Interviewer: The target is an rRNA methyltransferase from a Desulfurococcaceae archaeon.

Target sequence: MVYYVGRVYRPSDDTWLLLDVLHERGPKGDLCIDLGAGSGILGIYALLNGFCKRVVFVDVMEDAVESARLNTVANKVHHVSVVALSDGVVGAGESVDIVIANPPYLPAQDPSRIDVTVEGGVEGYETVLNFIDFAREVLRRGGVLYLVYSSLSRPEVILAYLEDRGMRVSYSKYKRFFYETIYAVECVKT

Starting minibinder: MVILKLTSKSGIEYEVYLPEDNSGTAVSKQPNISIKQAIEVAEEAFKDFDENPEKYKKIYEEYKK

Co-folded model of the target and the binder:
């Protein structure tokens, strides 16, 4: 079946796994980024649980930006939130304590038609690597990246890239499904 | 709800949304700003919210009339 290539596999399970890591690790940051924010659930969770004092939610999709804005108001955290429409063009900063990143990480089913909501490129890891670069640029030394990705997207490439960029994996968790494993990692910028 | 259109010191245009409690969420309307620019807007907005709470309360009360 063509479907099995990942159309109905559990996109929400990556969110839950990353929330579990955040809960177990209990990080503390003054300024955090929810990168690829979507609905903003990850950044809002971090605000409500005191892991972050303030969050910048970043997404390239206008619908995601509007959703995150509405959700910050609905959860009464809007006064400590900023929502930005951005494709992540890199700039120097090093002022951020925590980056929470749920990139689109699936391999493209049709390379000529990338579904940017879930697909990270032809191999899948391409956007994940871009998110790692963005996080490294904005994180202070000793700052922390929380990242999720799939076994379908060459996890060995992703892990090698983290190491090459001085992003030390300090904690990892996975959840196994029928044809895929989802990984969530905590990485410290060295 | 009141929408204020502001410009950051670096020239980034953004909007502050004031629900009835006079707090706000800043949203950048410029396409494809960098993450550094987004952080600069956020820090400027948070500083303004912290230092000038009566400014936003007054604006909201005038709109409500």
């Amino acid at each position: 079946m063509v479907y099995y290539v990942g159309r109905v596999y559990r996109p929400s399970d990556d969110t839950w796994l990353l929330l579990d890591v955040l809960h177990e690790r209990g990080p503390k940051g003054d300024l955090c980024i929810d990168l690829g924010a979507g609905s903003g659930i990850l950044g809002i969770y971090a605000l409500l649980n005191g892991f972050c004092k303030r969050v910048v939610f970043v997404d390239v999709m206008e619908d995601a930006v509007e959703s995150a804005r509405l959700n910050t108001v609905a959860n009464k955290v809007h006064h400590v939130s900023v929502v930005a429409l951005s494709d992540g063009v890199v700039g120097a900063g090093e002022s951020v304590d925590i980056v929470i990143a749920n990139p689109p990480y699936l391999p493209a089913q049709d390379p000529s038609r990338i579904d940017v909501t879930v697909e990270g490129g032809v191999e899948g890891y391409e956007t994940v690597l871009n998110f790692i670069d963005f996080a490294r640029e904005v994180l202070r030394r000793g700052g922390v990246l929380y990242l999720v990705y799939s076994s379908l997207s060459r996890p060995e490439v992703i892990l090698a890239y983290l190491e090459d960029r001085g992003m030390r994996v300090s904690y990892s968790k996975y959840k196994r499904f029928f044809y895929e494993t989802i990984y969530a990692v905590e990485c410290v910028k060295t | 709800m009141v929408i204020l259109k502001l410009t950051s010191k670096s020239g980034i245009e953004y909007e502050v949304y004031l629900p009835e409690d006079n707090s706000g969420t800043a949203v950048s309307k410029q396409p494809n700003i960098s993450i550094k620019q987004a952080i600069e807007v956020a820090e400027e907005a948070f500083k303004d919210f912290d230092e000038n709470p009566e400014k936003y309360k007054k604006i909201y009360e005038e709109y409500k009339k």

Designer: All structures and binding outcomes here come from computation, not measurement.

Interviewer: The first mutant changes the binder by Ser23→Asp/Asn32→Asp/Ala42→Val/Phe46→Tyr. What do the old residues touch?

Designer: That is unknown, because the starting design has no reliable placement on the target. The mutant scores below it. Its own placement is uncertain too, so contacts cannot explain the effect of the acidic loop residues or the larger helix side chains.

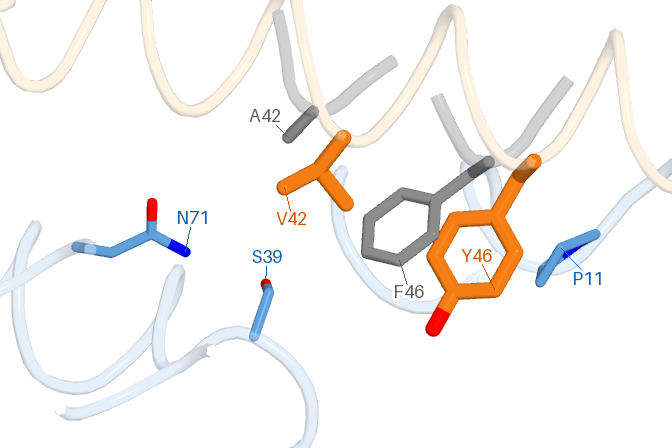
Phe46→Tyr and Ala42→Val near target Pro11, Ser39 and Asn71, with the old binder overlaid on the new pose, old side chains gray, new ones orange and target residues blue. Each close-up shows one of several predicted models, with close polar atoms joined by dashes; the text goes by what most predictions agree on, which may be fewer bonds.

Interviewer: What about Ala42→Gly/Phe46→His/Asp50→Phe, all in the binder's first helix?

Designer: Again the old residues have no dependable contacts, and the predicted effect is negative. No clear pose emerges. Glycine tends to weaken helices, but that is only a possible cause.

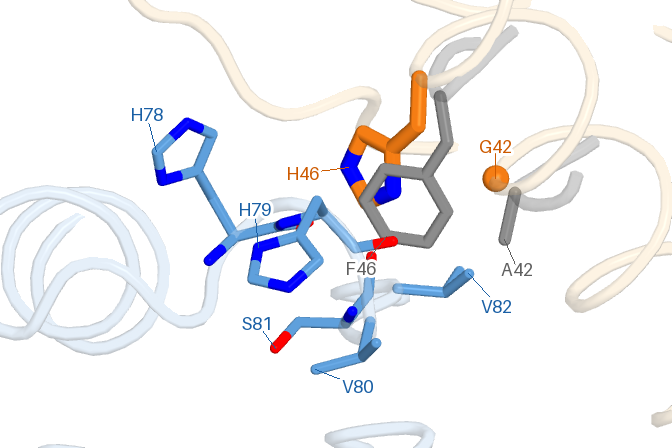
Phe46→His and Ala42→Gly near target His79, Val80 and Val82, with the old binder overlaid on the new pose.

Interviewer: And Tyr17→Asp/Ala42→Trp/Phe46→Asp?

Designer: Tyr17, in the binder's second strand, also lacks known partners. This mutant ranks worse than the start. It trades aromatic rings for charges and puts a bulky ring at 42, with no trustworthy complex to show which matters.

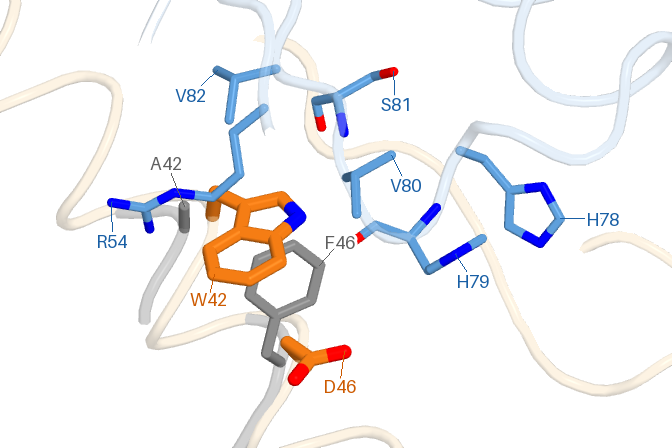
Ala42→Trp and Phe46→Asp near target Arg54, Val80 and Val82, with the old binder overlaid on the new pose.

Interviewer: How does Asp21→Glu/Ala26→Lys/Ser34→Tyr/Glu43→Arg fare?

Designer: These positions span loops, the third strand and the first helix, all without established contacts. The combination is computed to be unfavorable. Docking stays uncertain, leaving the reason open, and the start remains the reference.

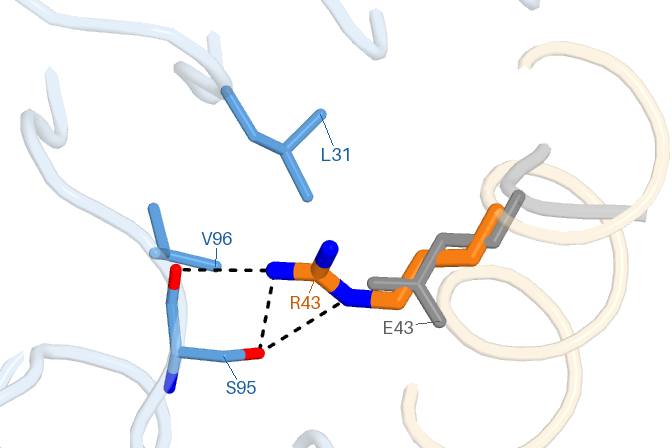
Glu43→Arg near target Leu31, Ser95 and Val96.

Interviewer: Next is Ser23→Leu/Ser34→Thr/Lys36→Phe.

Designer: The serines are in loops and the lysine in the first helix, with partners unknown. Predicted affinity rises, and this becomes the reference. A credible pose appears, with Leu23 against target His79, Thr34 against target Val89, and Phe36 over the target's Gly91, Ala92 and Gly93 loop. Such small residues leave backbone exposed for a flat ring to cover. Added nonpolar surface probably helps, though no swap can take the credit alone.

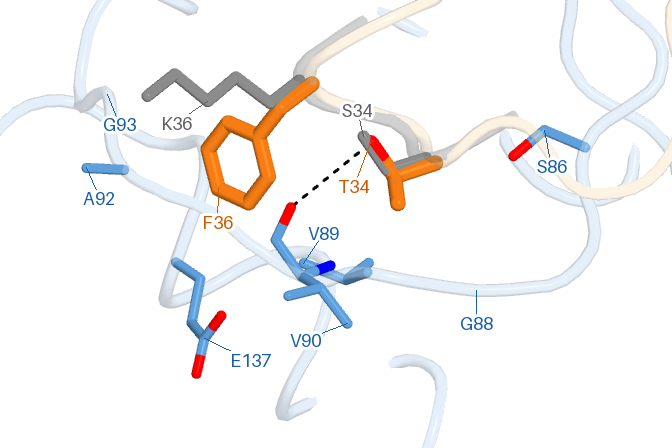
Lys36→Phe and Ser34→Thr near target Val89, Ala92 and Gly93.

Interviewer: From there, what happens with Gly24→Gln/Thr34→Ala/Phe36→Tyr?

Designer: Gly24 grazes target His78 and His79, while Thr34 and Phe36 hold the loop contacts just described. The mutant scores far below the reference, and its placement becomes unreliable. Alanine offers target Val89 less surface, and tyrosine's hydroxyl may be awkward to bury.

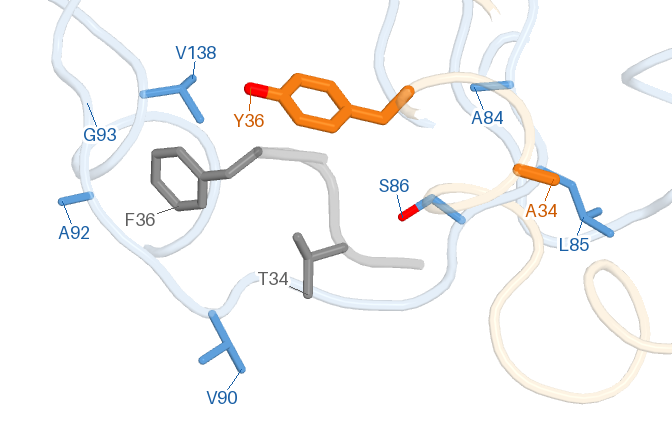
Phe36→Tyr and Thr34→Ala, overlaid on the earlier pose near target Ser86, Val90 and Ala92.

Interviewer: What of Asn32→Tyr/Thr34→His/Ile39→Tyr?

Designer: Binder loop residue Asn32 brushes target Asp87, Thr34 meets target Val89, and helix residue Ile39 rests on target Ile33 and Val138. Predicted affinity falls sharply, with no convincing pose left. Every swap adds a ring, so crowding is plausible, particularly where Ile39 fits against aliphatic side chains.

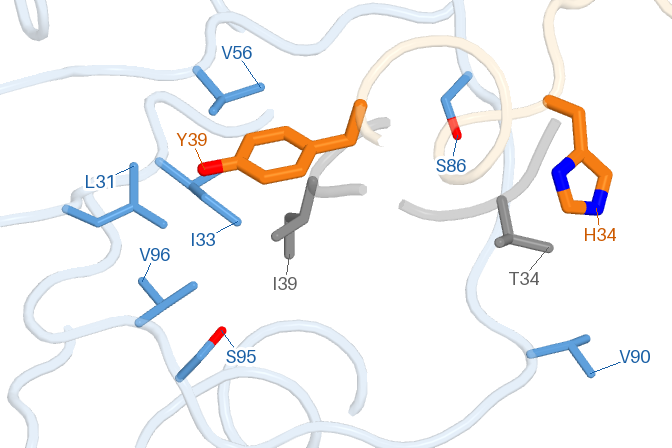
Ile39→Tyr and Thr34→His, overlaid on the earlier pose near target Leu31, Ile33 and Val90.

Interviewer: Then comes Val27→Leu/Ile33→Met/Phe36→Val.

Designer: In the binder's third strand, Val27 leans on target Arg69. Its loop residue Ile33 touches target Ser86 and hydrogen-bonds to it through the backbone, and Phe36 covers the glycine-rich loop. The mutant ranks worse. Leu27 shifts to target Val65 and Val83, Met33 keeps the bond without the packing, and Val36 misses target Gly93. Binder Ser28 also leaves target Ala84, and binder Ile35 loses its backbone bond to target Ser86. The fit seems to loosen even though the side chains stay nonpolar.

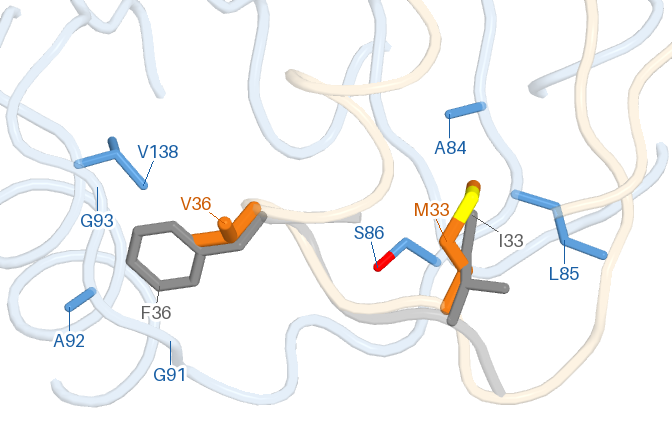
Phe36→Val and Ile33→Met near target Ser86, Gly91, Ala92 and Gly93.

Interviewer: And Val27→Lys/Lys29→Asp/Phe36→Glu?

Designer: Val27 and Phe36 sit as before, and loop residue Lys29 only skims target Glu66 and Leu85. The predicted effect is strongly negative, and the pose becomes doubtful. Lysine could repel target Arg69, aspartate could repel target Glu66, and glutamate puts a charge where a ring was packed.

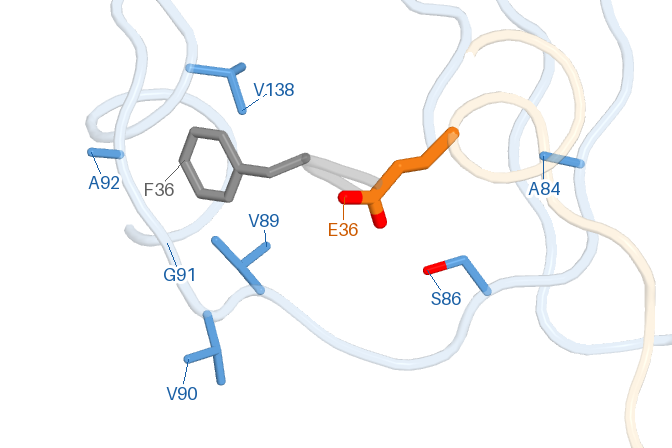
Phe36→Glu, overlaid on the earlier pose near target Val89, Gly91 and Ala92.

Interviewer: How about Leu23→Tyr/Val27→Ile/Ile35→Tyr/Phe46→Tyr?

Designer: Leu23 meets target His79, and Val27 target Arg69. In the first helix, Ile35 lies against target Gly88 and Phe134 beside its bond to Ser86, while Phe46 covers target Arg54, Val80, Ser81 and Val82. This set is computed to be highly unfavorable. No dependable complex remains, perhaps because each swap enlarges a side chain already in contact.

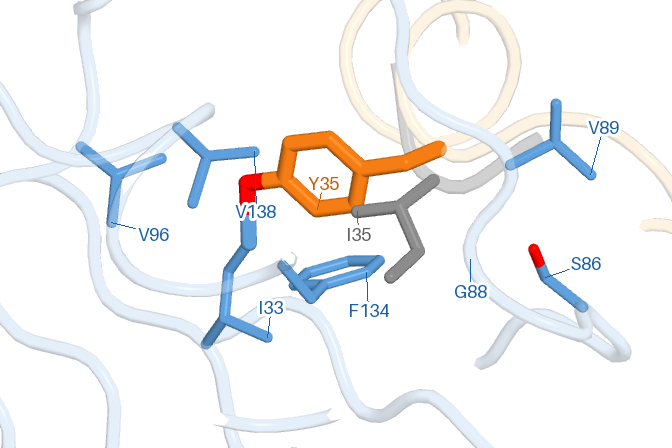
Ile35→Tyr near target Ser86, Gly88 and Phe134.

Interviewer: What does Glu20→Lys/Ala26→Ser/Ser28→Thr/Phe36→Tyr do?

Designer: Loop residue Glu20 touches target Val73, and Phe36 caps the glycine-rich loop. Ala26 and Ser28 pair backbone to backbone with the target strand at Val83 and Leu85, while packing on its Val82 and Ala84. The mutant scores below the reference and has no secure placement. Extra polarity or bulk may disturb the paired strands. Tyr36 again appears in a setback, though never on its own.

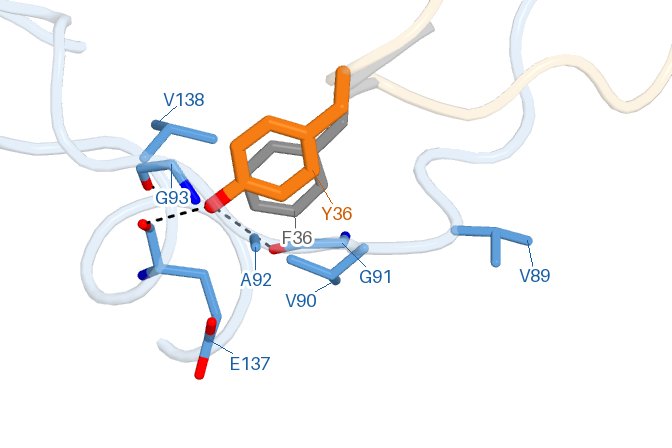
Phe36→Tyr near target Gly91, Ala92, Gly93 and Val138.

Interviewer: And Thr25→Asn/Lys29→Tyr/Thr34→Tyr?

Designer: Strand residue Thr25 touches target His78 and hydrogen-bonds to the target backbone at His78 and Ser81. Lys29 is only lightly engaged, and Thr34 meets target Val89. The mutant ranks much worse, with its docking unresolved. Asparagine suits strands less well than threonine, and the tyrosines may be too large.

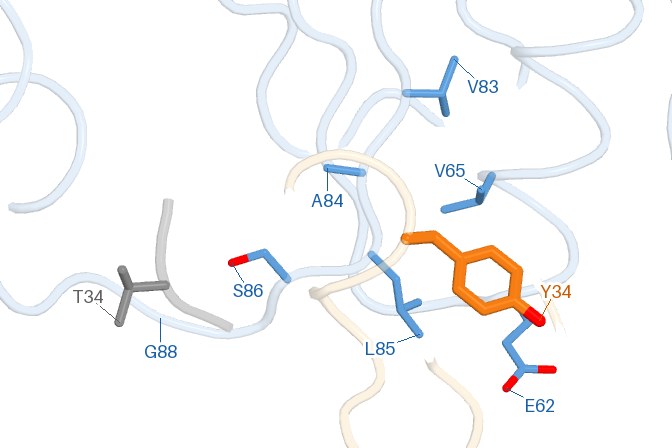
Thr34→Tyr, overlaid on the earlier pose near target Leu85, Ser86 and Gly88.

Interviewer: What about Gly24→Pro/Thr25→Ile/Ser28→Ala/Ile35→Asn?

Designer: Gly24 grazes the target histidines, Thr25 bonds to the target backbone, Ser28 pairs with the target strand, and Ile35 contacts target Ser86, Gly88 and Phe134. Predicted affinity rises sharply, making this the new reference.

Pro24 still makes only light contact. Ile25 gives up the hydrogen bonds and packs on target His78 and Ser81, while Ala28 preserves the pairing. Asn35 hydrogen-bonds to target Ser86 and the backbone of Asp87 and Gly88, and still touches Phe134. Binder Ile33 moves its backbone bond to target Asp87, and binder Phe36 and Ile39 now reach target Phe134. A compact amide plausibly satisfies the loop's polar groups and lets the helix settle closer, although the other swaps may contribute.

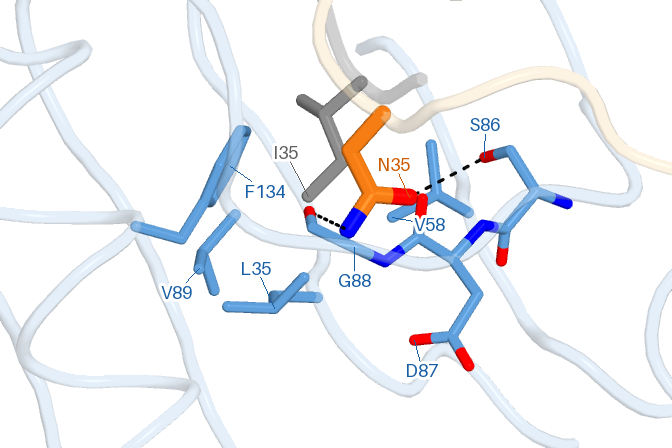
Ile35→Asn near target Ser86, Asp87, Gly88 and Phe134.

Interviewer: On that background, what happens with Val2→Leu/Ile33→Leu/Lys55→Glu?

Designer: Binder Ile33 packs on target Ser86 and bonds to the backbone of Asp87. Val2, in the first strand, and Lys55, in the second helix, have no lasting target contact. The mutant scores far below the reference. Yet Leu33 keeps those interactions, and the other swaps stay off the interface. Binder Leu23 even gains a backbone bond to target His78, and Lys29 packs on target Leu85. The contacts don't explain the drop.

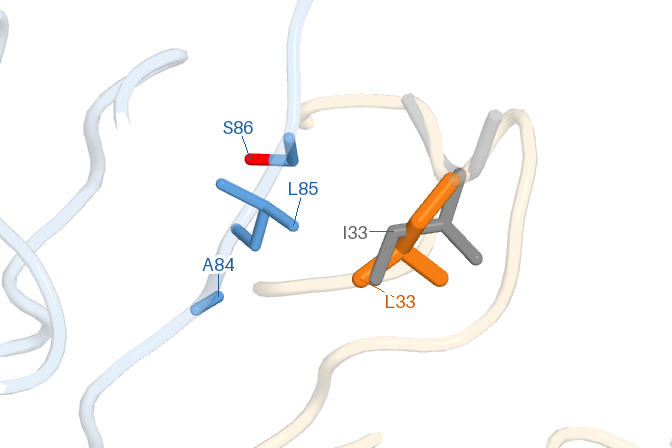
Ile33→Leu near target Ala84, Leu85 and Ser86.

Interviewer: And Pro24→Ser/Val27→Leu/Phe36→Met/Glu43→Ser?

Designer: Pro24 skims the target histidines, and Val27 meets target Arg69. Phe36 now spans target Val89 through Ala92, plus Phe134, Glu137 and Val138. Helix residue Glu43 touches target Leu31 and hydrogen-bonds to Ser95. The predicted effect is large and negative, and confidence in the pose is lost. Flexible methionine may not replace the ring's broad face, and serine at 43 is probably too short to reach those partners.

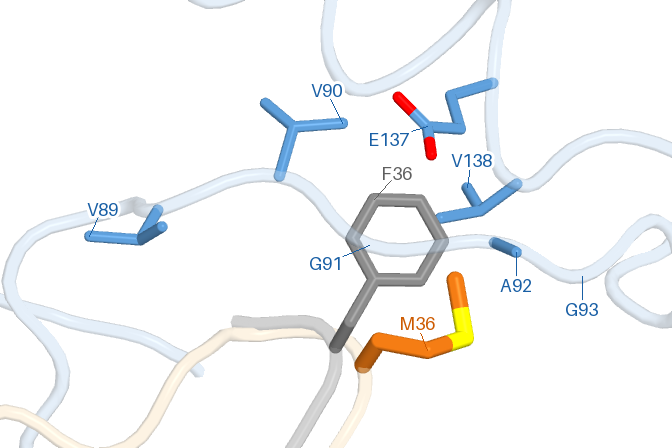
Phe36→Met near target Val89, Ala92, Glu137 and Val138.

Interviewer: Which design comes out best overall?

Designer: The one combining Ser23→Leu/Ser34→Thr/Lys36→Phe with Gly24→Pro/Thr25→Ile/Ser28→Ala/Ile35→Asn. It ranks far better than the start, with a confidently predicted interface.

Final sequence: MVILKLTSKSGIEYEVYLPEDNLPIAVAKQPNITNFQAIEVAEEAFKDFDENPEKYKKIYEEYKK

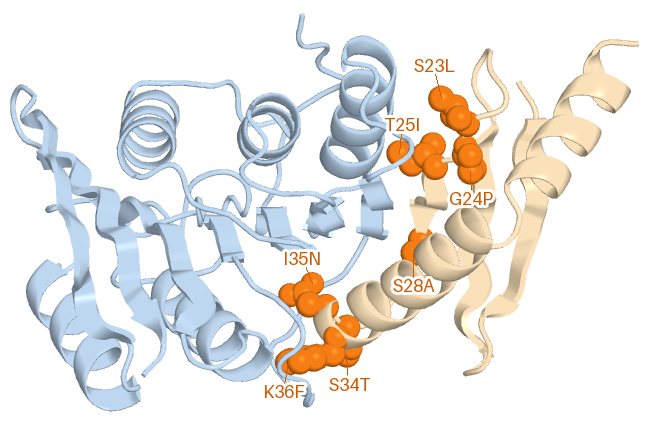
The final complex, with the target pale blue, the binder pale orange and side chains that differ from the start as orange spheres.

Interviewer: So what does this target want from a binder?

Designer: The predictions favor a strand that pairs with target Val83 and Leu85, using small side chains at binder 26 and 28 and valine at 27 against target Arg69. Just before these, nonpolar Leu23 and Ile25 cover the target's histidines.

They also favor a helix with a compact hydrogen-bonding side chain at 35, asparagine here, for the target's Ser86 to Gly88 loop. Beside it, Phe36 and Ile39 supply a flat ring and an aliphatic side chain for target Phe134 and Val138. Further along, Ala42 and Phe46 cover target Val82, Glu43 bonds to target Ser95, and Asp50 forms a salt bridge with target Arg54.

The predictions argue against rings at binder 34, 35 or 39, lengthening Val27, and replacing Ile33 or Phe36, even with other nonpolar residues. Because every swap comes with others, these are patterns across mutants, and no single position's effect is isolated.